Student: What is the target, and what kind of site does it offer?

Tutor: It is a carrier domain-containing protein from Streptomyces. The site combines a largely hydrophobic helical surface with neighboring loops, and includes several acidic side chains. All structures and binding effects here are inferred by computation, not observed.

Student: The target sequence is: MSPGASEAYAAICTALTETFGFLESELRPGATFEELDIDSLALLEFALVMGAHLGVHSADTELRPGMTLGEAAEYVATLRSGAETAGTAARPERTPTG

The starting design, a 90-residue minibinder, is: SILEQVRLIYEYMREFVKDDEDRERLEEVHEEIMEAFEEIQEQEDATDEDLLEVLEEFAEESPGNEAIQEFIKMLLSMVKFRIRRKKKRR

The predicted pose of the binder on its target:
């Protein structure tokens, strides 16, 4: 797991324990949201909370019940890396020059 | 807190509501739910099941409004999840 994903994983676990009351012993990178009884609707609600607290875009995130916490951590790390480059955020091939 | 979660869900749902009258009704229902939840939280013996009952009442009051029904469905899912977690800890 990359260093950025390790940080994201810790944040995800913190959000799960604080928001939904999970114990840290219930959480591991190989566990899926579905195994934790988090269905599609609960996962959306978690994404909204996590987005608000972590400063990433919420809603319409591509988290799925079949994803593992480790996979979610890698995805979130990608989102946070994009936010971190705010100083020269425009990329020529993806965003309009503006 | 649960009130912050309700607000976040409301802000998410309003993005899908395009009709101005439906958006206004959704905002009014959101505010009424916030007030009802605050009132319940002031009670010493309040439970998450009390929140569930309030949400079901609001759903019955707006049976033909899809935006309000979807908003309430998300809140019901959230409250039911909280109830399930508490039962597992016992």

How do they meet?

Tutor: On the binder's first helix, Q5, L8 and Y12 touch target T19, L44, L48, V49 and A52. Its fourth helix runs from target L41 past F20 and F22 to the acidic E26 and D37. Each step makes a swap in the parent, the best design so far, and is compared with it.

Student: What comes of R84M? Binder R84, on the fourth helix, only grazes target D37.

Tutor: Predicted binding is about unchanged, so the parent stays. M84 makes no lasting contact, and binder F81 loses target A42. The arginine's charge apparently contributes little from this marginal position.

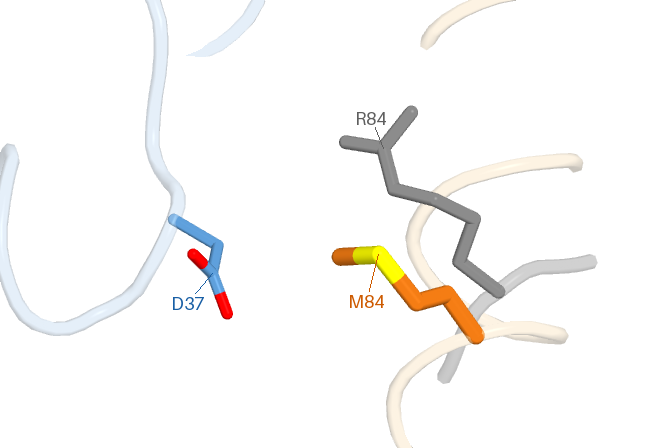
Close-up of R84M near target D37, with the old side chain gray, the new one orange and target residues blue. These views use one predicted model apiece and draw its polar contacts as dashes; the discussion ignores those that don't recur across predictions.

Student: And F81D? Binder F81, on the same helix, nestles against target F20, F22, D37, I38 and A42.

Tutor: The calculation disfavors it. It finds no reliable binding arrangement, so there are no new contacts to describe. Aspartate probably suits this spot poorly because it brings a negative charge among hydrophobic groups and close to target D37.

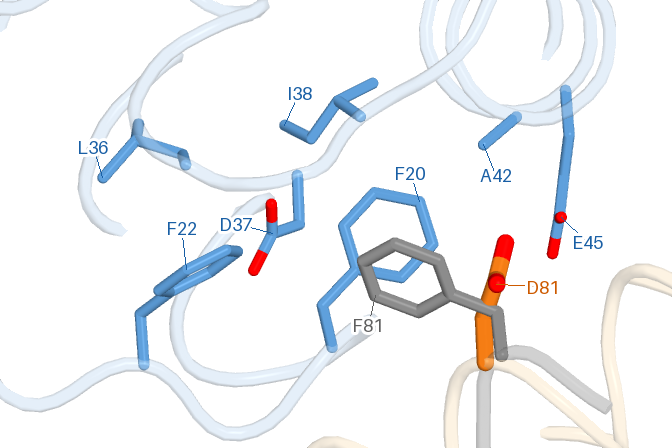
Close-up of F81D with target F20, F22, D37, I38 and A42.

Student: What about S77H? Binder S77, a turn earlier, rests against target L41.

Tutor: This is predicted to improve binding, and it becomes the parent. H77 keeps target L41, adds A42 and hydrogen bonds to D39, although binder M78 loses its hydrogen bond to target E45. Histidine seems to supply both a packing surface and a polar group that reaches farther than serine's.

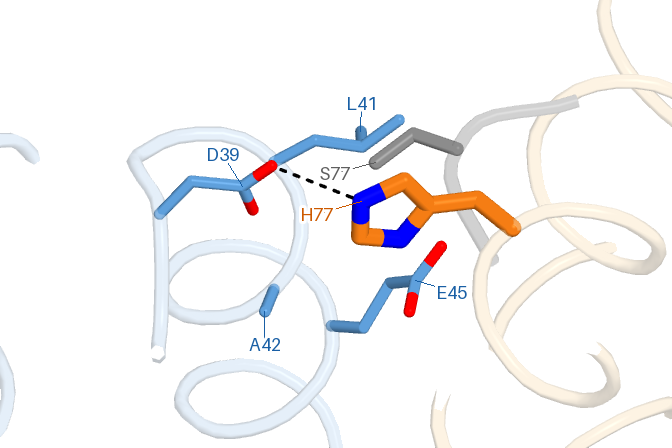
Close-up of S77H with target D39, L41, A42 and E45.

Student: Does R84K matter? The binder's arginine still just brushes target D37.

Tutor: The calculation sees essentially no difference, and the swap is not kept. Lysine preserves the charge but finds no steady partner. Together with the methionine result, this suggests a tolerant position.

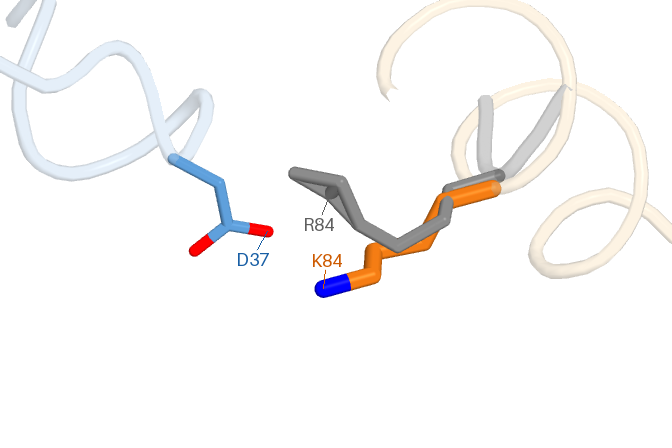
Close-up of R84K near target D37.

Student: How does M74R fare? Binder M74, on the fourth helix, lies against target L41 and L44.

Tutor: It is strongly disfavored by the calculation, which cannot place the binder with confidence. Both side chains are long and flexible, but arginine ends in a charged group that is costly to shield from water. The target's leucines likely offer nothing to repay that cost.

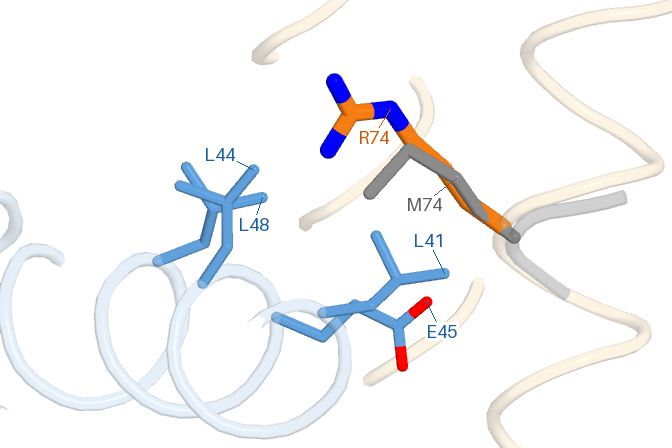
Close-up of M74R with target L41, L44, E45 and L48.

Student: And F81Y? In this parent, binder F81 touches target F20, F22, D37 and I38.

Tutor: It is predicted to impair binding. Y81 retains those contacts and adds hydrogen bonds to the target backbone at L36 and D37, so the contacts alone do not explain the loss. Perhaps stripping water from the hydroxyl costs more than those bonds return.

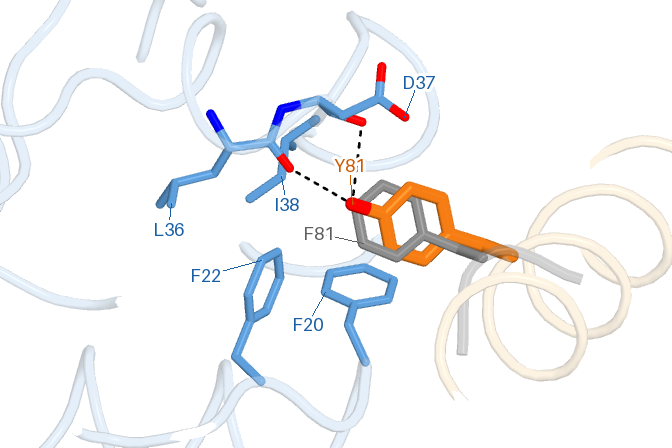
Close-up of F81Y with target F20, F22, L36, D37 and I38.

Student: What happens with H77V? Binder H77 hydrogen bonds to target D39 and leans on L41 and A42.

Tutor: The calculation disfavors the swap, so histidine stays. V77 touches target L41, A42 and E45 but cannot hydrogen bond to D39. Binder M74 trades target L41 and L44 for E45, and binder Y12 also loses L44. Both the missing bond and the disturbed packing may contribute.

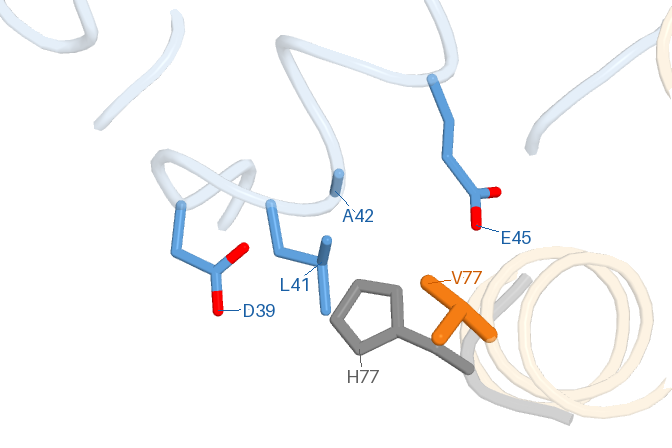
Close-up of H77V with target D39, L41, A42 and E45.

Student: What of Y12E? Binder Y12, on the first helix, covers target L44 and L48.

Tutor: Predicted binding stays roughly level, and the parent is retained. E12 keeps target L48, gives up L44 and hydrogen bonds to S58, while binder I9 loses target E45. The new bond may offset the lost packing, with the carboxylate lying near enough to water to be tolerated.

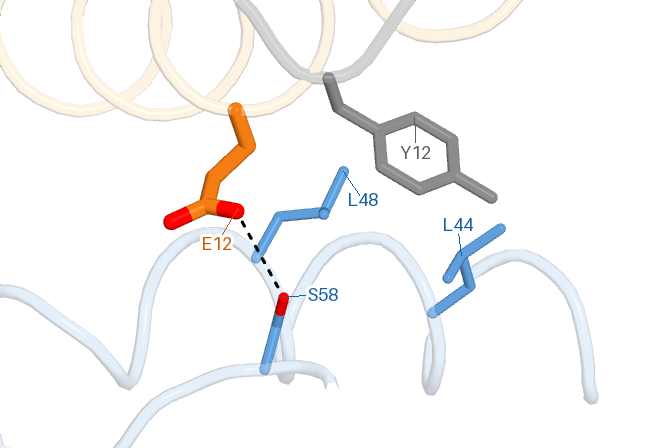
Close-up of Y12E with target L44, L48 and S58.

Student: And L8I? Binder L8, a turn earlier, sits against target V49 and A52.

Tutor: This is predicted to improve binding greatly, and the new parent carries S77H+L8I. I8 holds target V49 and A52 and also meets L48. Isoleucine is the same size as leucine but branches closer to the backbone, so the gain plausibly comes from a closer fit to this hydrophobic surface.

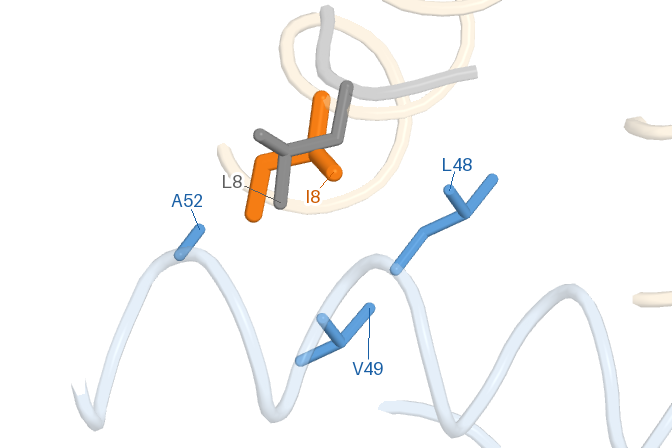
Close-up of L8I with target L48, V49 and A52.

Student: What does R89N do? Binder R89, near the chain's end, hydrogen bonds to the backbone of target G21, touches L23 and forms a salt bridge with E26.

Tutor: It is disfavored by the calculation. N89 still touches target L23, but the G21 bond is gone and the E26 salt bridge becomes a hydrogen bond. Arginine's length and charge probably let it serve both partners, which the short, neutral asparagine does not.

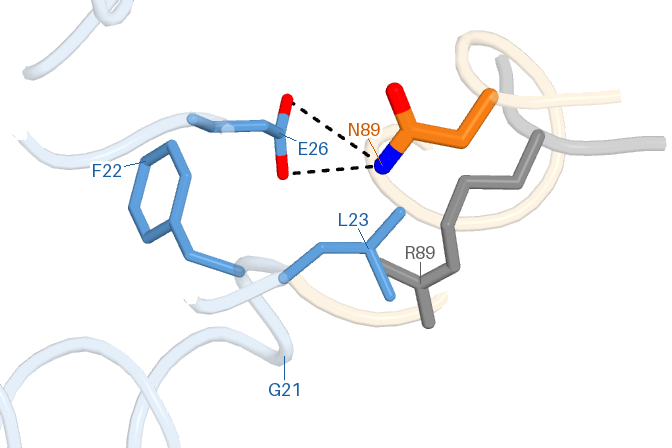
Close-up of R89N with target G21, F22, L23 and E26.

Student: What about L51I? Binder L51, on the third helix, has no lasting contact with the target.

Tutor: The swap is predicted to impair binding severely. I51 has no steady contact either, yet binder Q5 loses its hydrogen bond to target T19, and binder R89 its salt bridge with target E26. The effect looks indirect: different branching may shift the binder's own helices and the residues they present.

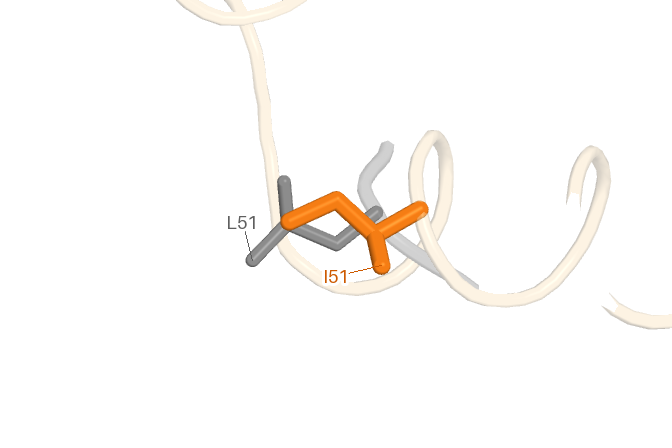
Close-up of L51I, with no target residue near enough to be drawn.

Student: And I9R? Binder I9, on the first helix, makes only glancing contact with target E45.

Tutor: The calculation strongly disfavors it. R9 does lie against target E45 and form a salt bridge, binder H77 gains a hydrogen bond to E45, and binder E4 reaches target H53. However, binder M74 loses target L41 and binder F81 loses target A42. The new polar contacts may come at the expense of more valuable hydrophobic packing.

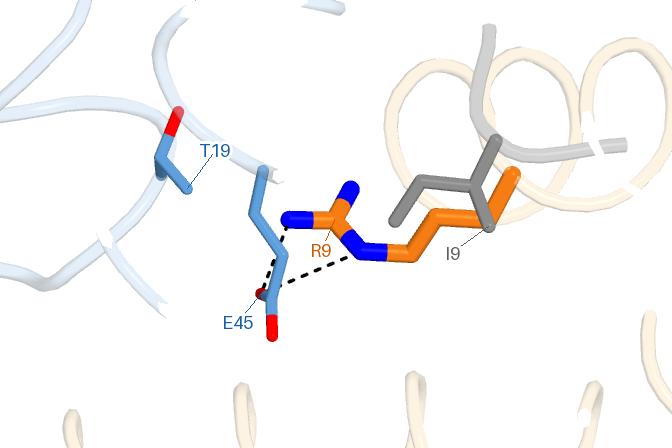
Close-up of I9R with target T19 and E45.

Student: How about Y12F, where the binder's tyrosine rests on target L44 and L48?

Tutor: The prediction is about the same, so tyrosine remains. F12 touches the same leucines, suggesting that the hydroxyl is dispensable. Since glutamate is also tolerated in the earlier parent, even the ring seems optional.

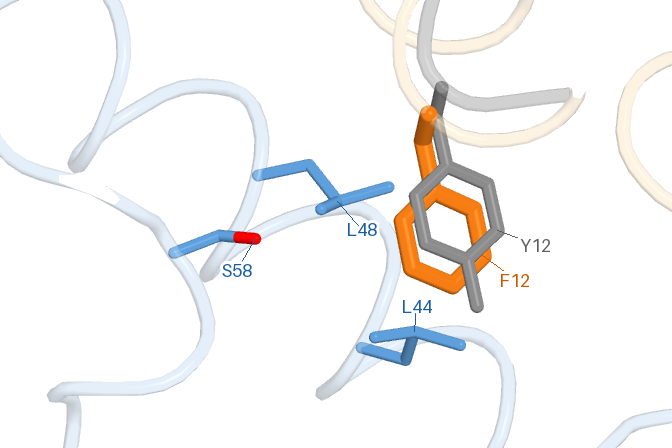
Close-up of Y12F with target L44, L48 and S58.

Student: What follows from F81P? Here binder F81 contacts target F20, F22, D37, I38 and A42.

Tutor: A large loss of binding is predicted. P81 scarcely reaches target F20. Binder R85 gains contacts with target F20, and binder M74 with target E45, but the salt bridges from binder R85 to target E26 and binder K88 to target D37 disappear. Proline lacks the backbone NH that a helix uses, so it probably distorts the helix as well as removing packing.

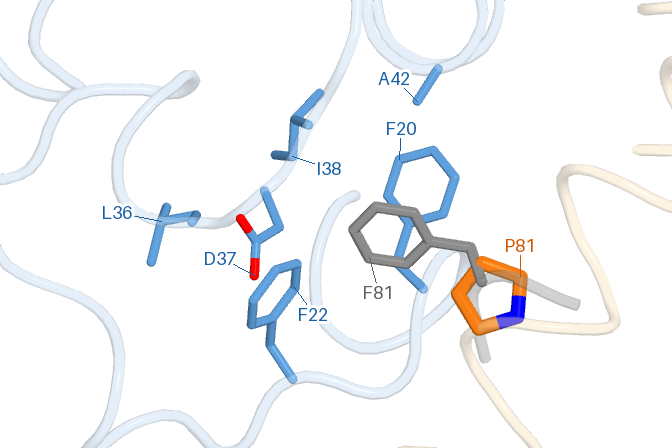
Close-up of F81P with target F20, F22, D37, I38 and A42.

Student: And F81V, replacing that same ring beside target F20, F22, D37, I38 and A42?

Tutor: The calculation rates it about equal to the parent, which stays. V81 touches only target F20, and binder M78 now meets F20 too, perhaps compensating. Evidently a smaller nonpolar side chain can serve here, so a shorter contact list need not mean weaker predicted binding.

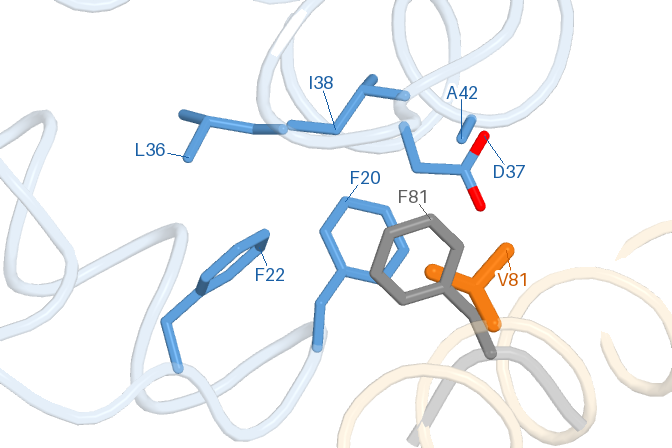
Close-up of F81V with target F20, F22, D37, I38 and A42.

Student: How does F81Y behave in this parent, where the binder's phenylalanine also reaches target A42?

Tutor: Here it is strongly disfavored by the calculation. Y81 again hydrogen bonds to the target backbone at L36 and D37, but it loses A42, and binder K88 loses its salt bridge with target D37. With tyrosine disfavored in both parents and valine tolerated, the spot seems to prefer a wholly nonpolar side chain.

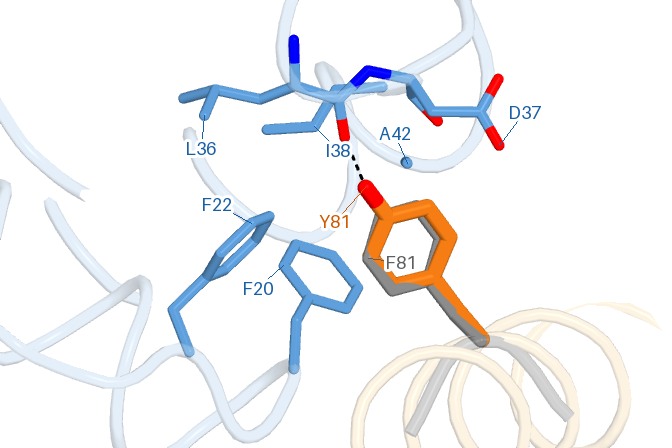
Close-up of F81Y with target F20, F22, L36, D37, I38 and A42.

Student: What about M78A? Binder M78, on the fourth helix, now lies against target T19.

Tutor: It is predicted to impair binding sharply. A78 merely skims target E45. Binder R85 gains target G21, but binder Q5 loses its hydrogen bond to target T19, and binder R82 loses both T19 and its bond to the E18 backbone. Methionine's bulk likely supports this whole cluster.

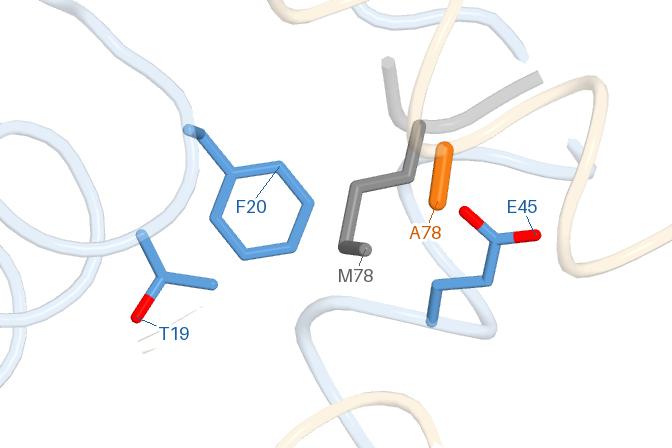
Close-up of M78A with target T19, F20 and E45.

Student: Which design is best overall?

Tutor: The one with S77H+L8I, which has a confidently modelled interface and is predicted to bind far better than the start.

Its sequence is: SILEQVRIIYEYMREFVKDDEDRERLEEVHEEIMEAFEEIQEQEDATDEDLLEVLEEFAEESPGNEAIQEFIKMLLHMVKFRIRRKKKRR

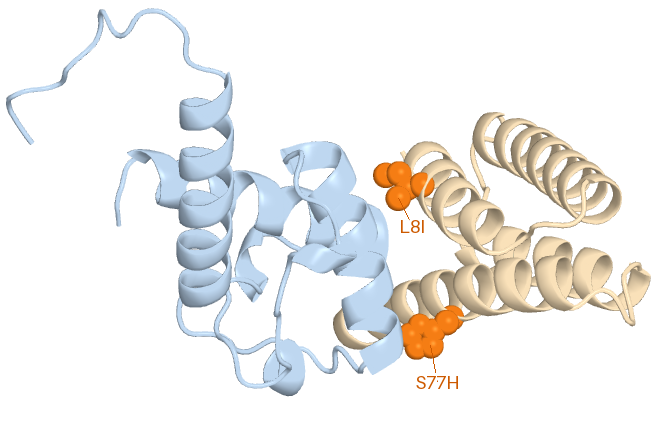
The whole final complex, with the target pale blue, the binder pale orange and the side chains that differ from the start as orange spheres.

Student: So what does this target want from a binder?

Tutor: The predictions favor well-fitted nonpolar side chains: isoleucine at binder position 8 against target L48, V49 and A52, methionine at 74 against target L41, methionine at 78 against target T19, and phenylalanine or valine at 81 beside target F20. Among polar residues, they favor histidine at 77 for target D39 and arginine at 89 for target G21 and E26. Binder Q5, R82, R85 and K88 add modelled hydrogen bonds and salt bridges, though no swap tests them directly. Binder positions 12 and 84 tolerate the alternatives tried.

The predictions argue against arginine at binder positions 9 and 74, aspartate, tyrosine or proline at 81, and alanine at 78. They also favor keeping binder L51, although it lies away from the interface. Above all, they suggest that an added hydrogen bond or salt bridge is a poor trade when it disturbs the surrounding packing.